# Minibinder mutations against a PEP-CTERM protein

The target is a PEP-CTERM putative exosortase interaction domain-containing protein.

Target sequence: MRLSRLHTLMLALTLGGWIATTTEASPISQPLQYGTTGFLGGASGPISFTGNTGSVLTPGVINLGTLKIASLPEGTTQVINAVPFSLDVAFPGPGGMFPWSHVSVTGVLNGTITGNGFSDVLLAFTSITQSGDTPLPFTLSNFQMIGPVQLAPQGINGGSTQLFAYVGPLLGQEVPEPSTLAIFAIGLAGVGLARRNRKALSR

Starting binder: QSPTNFEQFLKDEPEDLEKYREIEEEEKRRKEEGGGENPGAVKALASYERNLKLLELLEKRQRREEEEERRRREEEERR

Co-folded model of the target and the binder:
Amino acid sequence: MRLSRLHTLMLALTLGGWIATTTEASPISQPLQYGTTGFLGGASGPISFTGNTGSVLTPGVINLGTLKIASLPEGTTQVINAVPFSLDVAFPGPGGMFPWSHVSVTGVLNGTITGNGFSDVLLAFTSITQSGDTPLPFTLSNFQMIGPVQLAPQGINGGSTQLFAYVGPLLGQEVPEPSTLAIFAIGLAGVGLARRNRKALSR
Amino acid sequence: QSPTNFEQFLKDEPEDLEKYREIEEEEKRRKEEGGGENPGAVKALASYERNLKLLELLEKRQRREEEEERRRREEEERR
Repeated sequence: MRLSRLHTLMLALTLGGWIATTTEASPISQPLQYGTTGFLGGASGPISFTGNTGSVLTPGVINLGTLKIASLPEGTTQVINAVPFSLDVAFPGPGGMFPWSHVSVTGVLNGTITGNGFSDVLLAFTSITQSGDTPLPFTLSNFQMIGPVQLAPQGINGGSTQLFAYVGPLLGQEVPEPSTLAIFAIGLAGVGLARRNRKALSR
Repeated sequence: QSPTNFEQFLKDEPEDLEKYREIEEEEKRRKEEGGGENPGAVKALASYERNLKLLELLEKRQRREEEEERRRREEEERR
């Protein structure tokens, strides 16, 4: 009976994530709150990053934000040559309290962007570290970037590519049932990207 | 810490490591076969499908770890 109610609630939510309306009387776990800020160095050209805020019940997958390739004028080419990317993933303390803990992710973008709507740009991650002195609420090795990531061209998904990370259980937390919603959320976003890519390829 | 180093993360379970290597080899093959009018789109699709398979692998691994933890709790309760 308890499992049936949880499955119904999870089936009603296709985007992945936890809702505050869960009322089951079980060991209390709190969603991990997070926020991201990204930086692009040098000659990033028409590439931009938009951070994200959200929450997740761990273990799970978090959406770290979006890289977008904007259009260039027809007949132009922008070379993306070892452009640094850095990402700060911040985790508030209990109840949103300071001090916050941080994971620092670095990466490098390489490729080309052309004005005909084509691009071939790869993001490769180079390091994951704890930044600052505040302990993380999880073991750092259980934070794993999902990558490397080939960016969507300007004509596909609006030129937008989401970045994801897996986050393992919180330290000292009883392990909840695995998040099937995280798998569905990734699948739904990916199906949208794949369907758009197939339409673009068939044209 | 190493970046996305799934070989290191998975090395304690040889079946997961083998599956990961198959996933990586398939992505490489698809990117090398890719071409036509929009090679970047083909590569982006291959990257997405690789990442989806990786997440499925991680989810299966997590389910096994949770079953092991449940068994440990049951053994502790018998004490």

All structures and binding outcomes here are computed predictions, not measurements.

## Helix 3 and the N-terminal loop

The first mutant combines L45K and Q62H in the binder's helix 3. L45 has no lasting target contact, while Q62 rests against target P59 and hydrogen-bonds to target Y166. The predicted effect on binding is negligible, so the starting design stays. H62 keeps only the P59 contact and K45 finds no partner, suggesting that the hydrogen bond is dispensable.

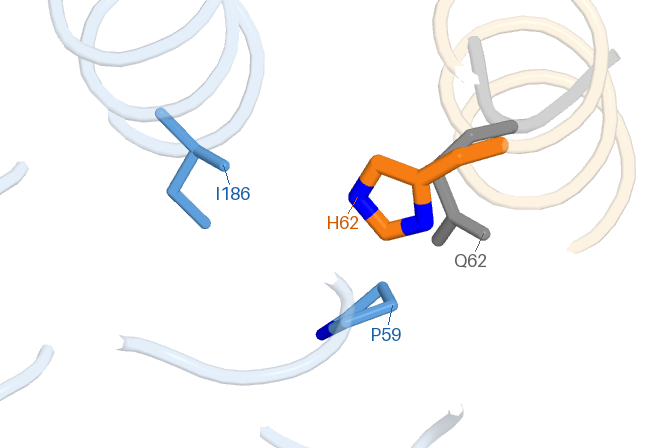
Q62H near target P59 and I186, with the old binder overlaid on the new pose (old side chain gray, new orange, target blue). In every panel, a dashed line is a polar contact in that particular model; a bond that most other predictions lack is treated as absent in the text.

T4Q lengthens a binder loop residue that touches target F125 and M145. With this mutation, the target is expected to find an essentially unchanged partner, and T4 stays. Q4 hydrogen-bonds to the F125 backbone and trades M145 for target P148, perhaps an even exchange.

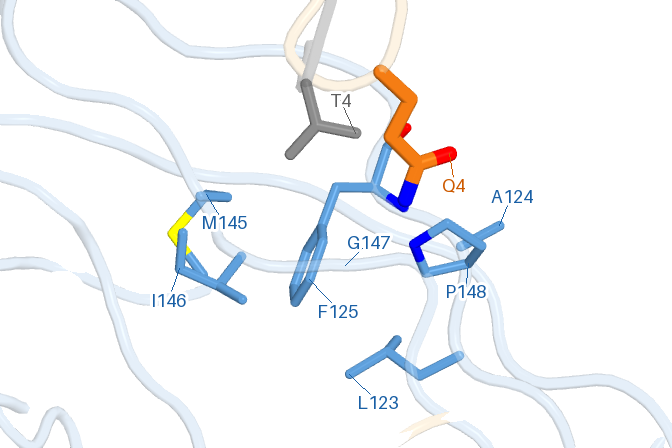
T4Q among target L123, A124, F125 and M145 through P148.

## Helix 3 and the loop before it

N38V changes a loop residue lying against target F118, and L52P a helix 3 residue with no stable target contact. Predicted binding worsens sharply, and both are dropped. No reliable bound arrangement emerges. Proline lacks the backbone NH that a helix needs, making L52P the likelier cause, though it is not tested alone.

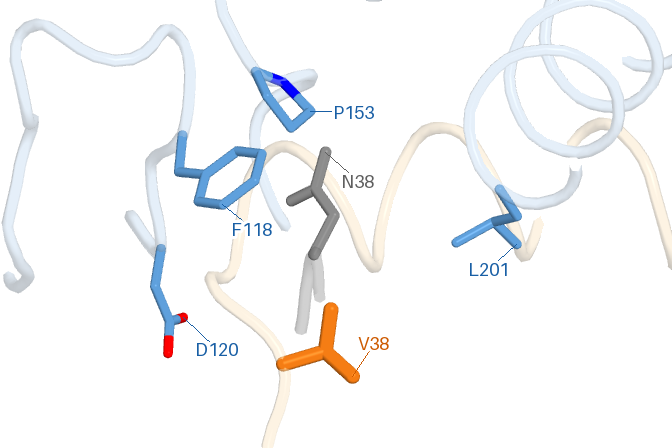
N38V overlaid on the earlier pose, near target F118, D120, P153 and L201.

S47N and Y48N alter neighbors in helix 3. S47 touches target Q150 and hydrogen-bonds to its backbone, while Y48 bonds to the backbone of target G190. With both in place, the binder is predicted to outperform the starting design and becomes the best design so far. N47 bonds to the backbones of both target P148 and Q150 and also touches V149, while N48 has no steady partner. The longer amide at 47 plausibly suits this loop's backbone, but removing the tyrosine may also contribute.

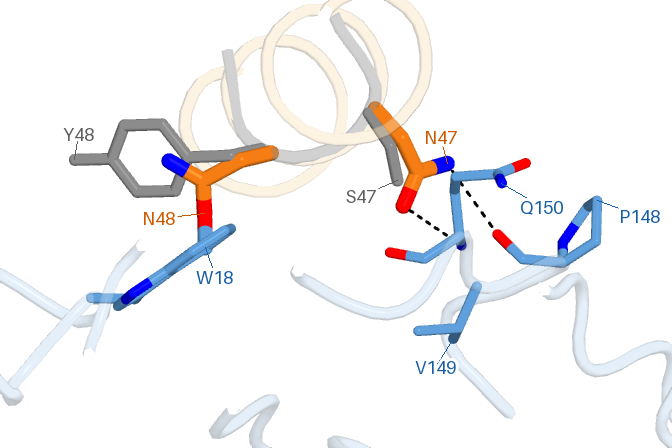
S47N and Y48N with target W18, P148, V149 and Q150, the old binder overlaid on the new pose.

A44E replaces a helix 3 alanine that grazes target Q150, L151, A152 and P153. Relative to the best design so far, it greatly weakens the modelled association, so A44 stays. The mutant cannot be placed confidently on the target. Probably a methyl group fits beneath this loop where a larger, charged side chain cannot.

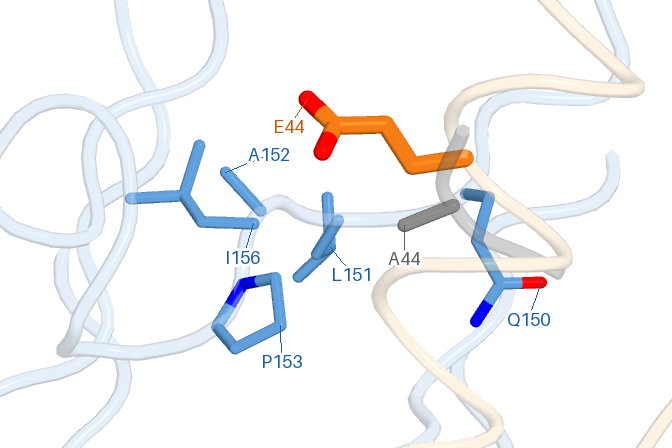
A44E beside target Q150 through P153 and I156.

L55I reshapes a helix 3 side chain that sits against target V61 and I146. For this mutant, predicted binding is higher, and it is carried forward. I55 keeps both contacts and adds target F164. Since the two residues are isomers, the gain likely comes from a better fit to this hydrophobic patch.

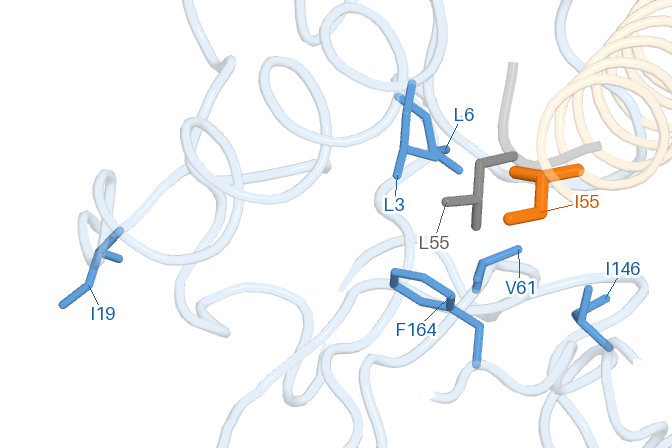
L55I with target residues including V61, I146 and F164.

N38L and R50Q replace the loop asparagine touching target F118 and a helix 3 arginine that hydrogen-bonds to the backbone of target G147. The predicted effect is unfavorable, and neither is kept. Both new residues lack steady contacts. Binder N51 gains a bond to the backbone of target P148, but binder Q1 and N5 lose theirs to target L140 and Q144. Glutamine may be too short to stand in for arginine, though the two mutations cannot be separated.

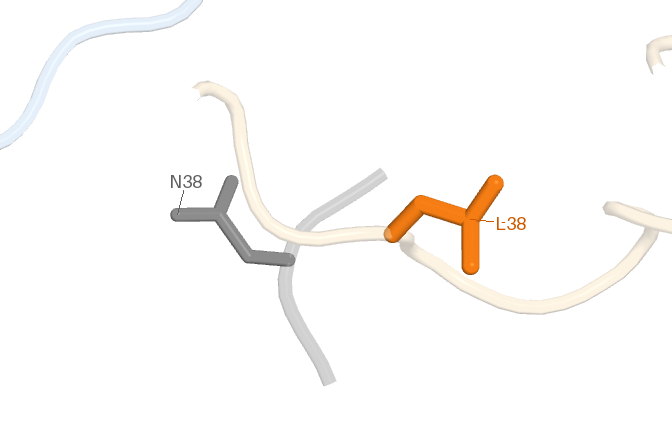
N38L, the old binder overlaid on the new pose, with no target residue close enough to draw.

R61H changes a helix 3 residue with no persistent target contact. If it is introduced, the target is expected to find a looser partner, so R61 stays. H61 makes no steady contact either. The binder shifts, again losing its Q1 and N5 bonds while gaining the N51 bond and a contact between its F6 and target Y166. Nothing at position 61 itself explains the result.

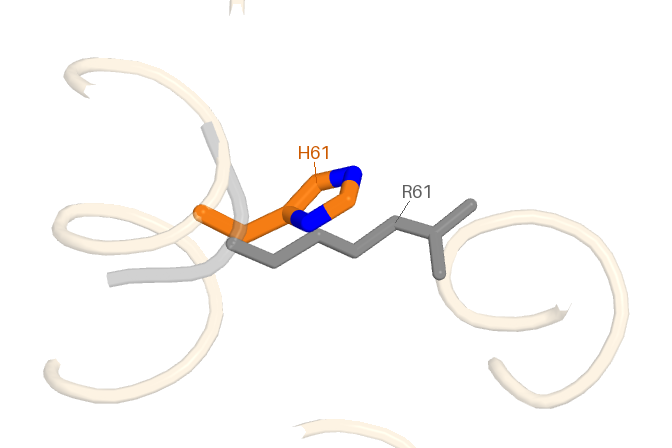
R61H, with no target residue close enough to draw.

N38D puts a charge on the loop residue touching target F118, while E49N removes one from a helix 3 position without steady contacts. Predicted binding improves, making this the best design so far. Neither new residue holds the target, so the benefit seems indirect. The F6 and N51 gains and the Q1 loss seen with R61H recur, but here binder N5 keeps its bond and binder E66 gains one to target S29, which may make the difference.

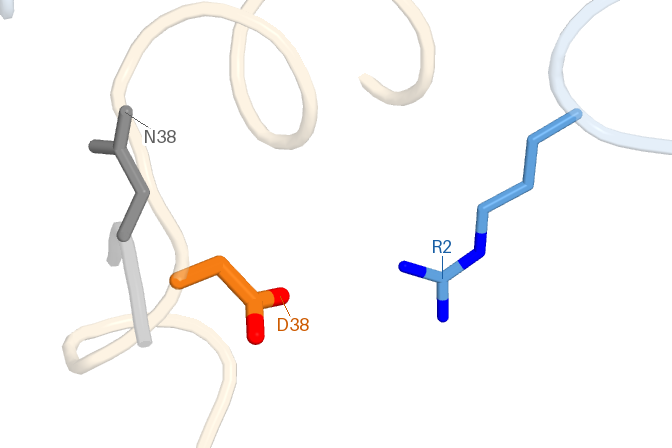
N38D near target R2, the old binder overlaid on the new pose.

## Helix 1, the N-terminal loop and helix 3

F9Y adds a hydroxyl to a helix 1 ring lying against target S141, N142, Q144 and Y166. It comes with E59W, at a helix 3 position that brushes target V61. With these in place, the binder is predicted to underperform the best design so far, and both are dropped. Y9 hydrogen-bonds to Y166 but leaves S141 and N142, W59 finds no partner, and the bond from binder E66 to target S29 disappears. The new hydrogen bond apparently does not repay these losses.

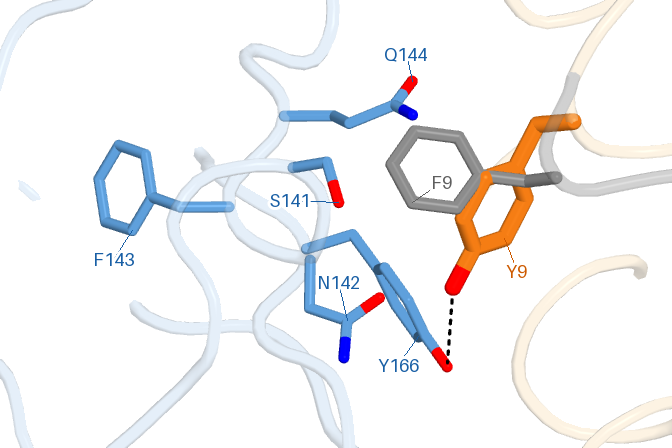
F9Y beside target S141 through Q144 and Y166.

P3N replaces a loop proline that nestles against target F125 through I128 and shares a backbone hydrogen bond with target M145. A41T enlarges a helix 3 residue that skims target S119, P153 and I156. Relative to the best design so far, the pair weakens the predicted association and is discarded. T41 settles against I156, but N3 only grazes target G147, and binder N5 loses its bond to target Q144. Proline's rigid, nonpolar ring may be what seats this loop.

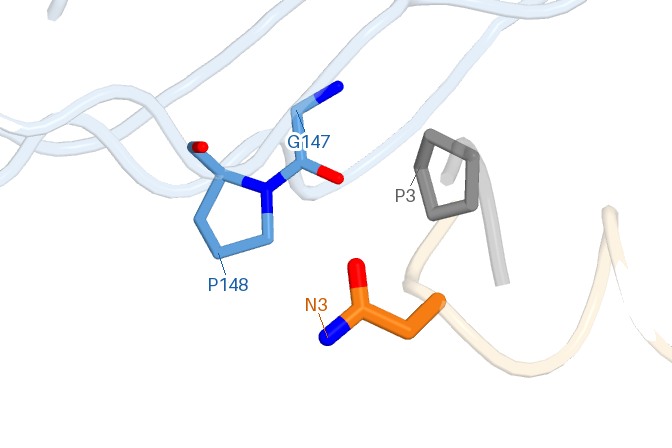
P3N near target G147 and P148, the old binder overlaid on the new pose.

R50S and N51V replace helix 3 residues that hydrogen-bond to the backbone of target G147 and P148, respectively. N51 also touches target I146. For this pair, predicted binding is far lower, and neither is kept. No dependable complex is modelled. Serine is short and valine's side chain cannot hydrogen-bond, so both backbone links are probably lost.

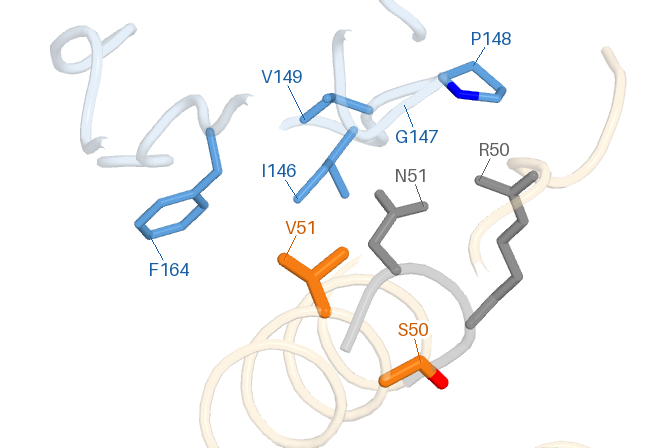
R50S and N51V beside target I146 through V149 and F164.

F6L trims a helix 1 residue touching target Q144, M145, I146 and Y166, while R63M changes a helix 3 residue that now has no steady contact. The predicted effect is about nil, and the best design so far stands. L6 retains only I146, and M63 stays unengaged. New hydrogen bonds from binder T4 and Q8 to target Q144 and S141 may compensate.

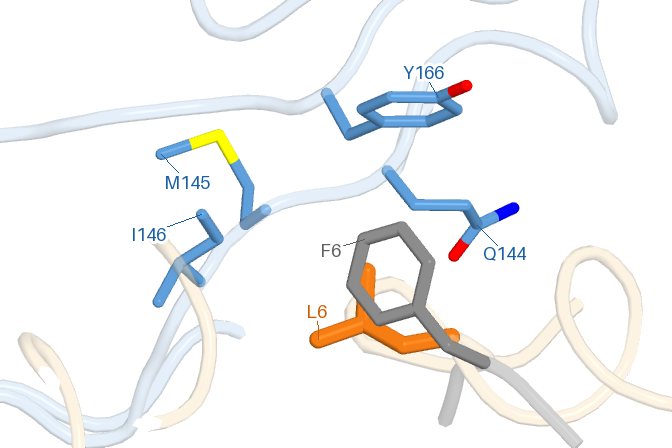
F6L among target Q144, M145, I146 and Y166.

I55W and E59R both lie in helix 3, where I55 meets target V61, I146 and F164, and E59 just reaches target V61. With these mutations, the target is expected to find a much looser partner, so both are dropped. The binder's placement becomes uncertain. Tryptophan is plausibly too bulky for the patch, though the arginine may share the blame.

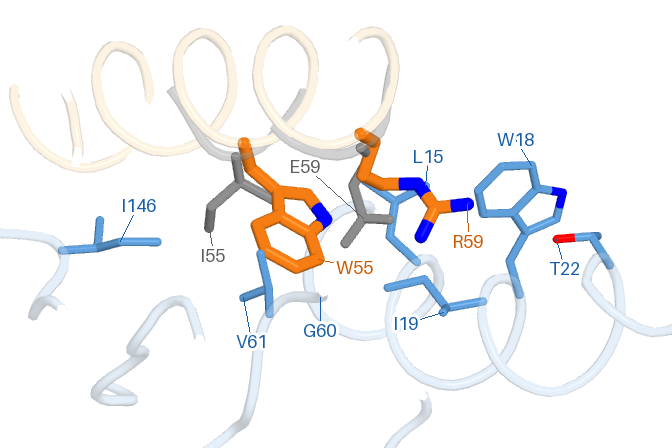
I55W and E59R overlaid on the earlier pose, with target residues including W18, G60, V61 and I146.

P3L replaces the loop proline lying along target F125 through I128, and V42A shortens a helix 3 residue without lasting contacts. Predicted binding worsens, and neither is retained. L3 touches only I128, and A42 has no partner. Binder T4 and F6 slip off target M145, and binder N5 loses its bond. Together with the P3N mutant, this suggests that proline's shape matters beyond its hydrophobicity.

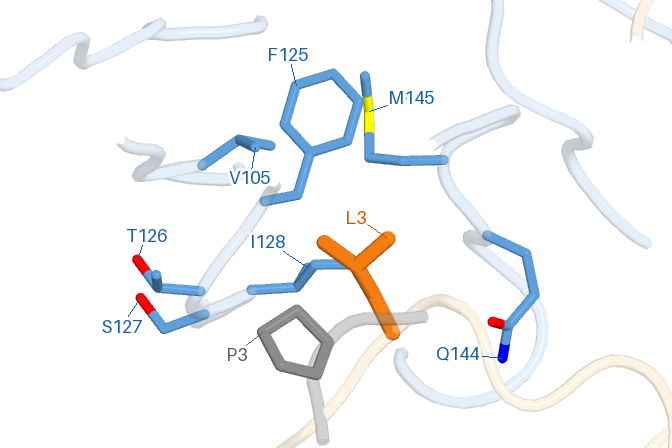
P3L among target V105, F125 through I128, Q144 and M145.

## The whole interface

The best design overall carries N38D, S47N, Y48N, E49N and L55I. It is predicted to bind far better than the start, with a confidently modelled interface.

Final binder: QSPTNFEQFLKDEPEDLEKYREIEEEEKRRKEEGGGEDPGAVKALANNNRNLKLIELLEKRQRREEEEERRRREEEERR

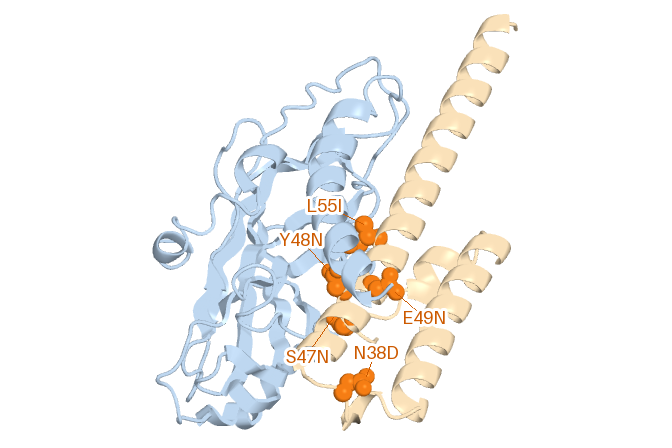
The final complex, with the target pale blue, the binder pale orange and side chains that differ from the start as orange spheres.

The predictions favor a helix 3 that offers hydrogen bonds to the target backbone from G147 to Q150, through binder N47, R50 and N51. They also favor a small residue at binder position 44, and isoleucine at 55 against target V61, I146 and F164. Binder K43 forms a salt bridge with target D120, though its value is untested. The binder's D38 and N49 are favored as a pair, without steady contacts of their own.

Near the binder's N-terminus, the predictions favor proline at 3, phenylalanine at 9 and an intact bond from N5 to target Q144, while position 6 appears to tolerate leucine. They disfavor glutamate at 44 and histidine at 61. Judging from paired mutations only, they also disfavor proline within helix 3, a bulky ring at 55 and the loss of hydrogen-bonding reach at 50 and 51.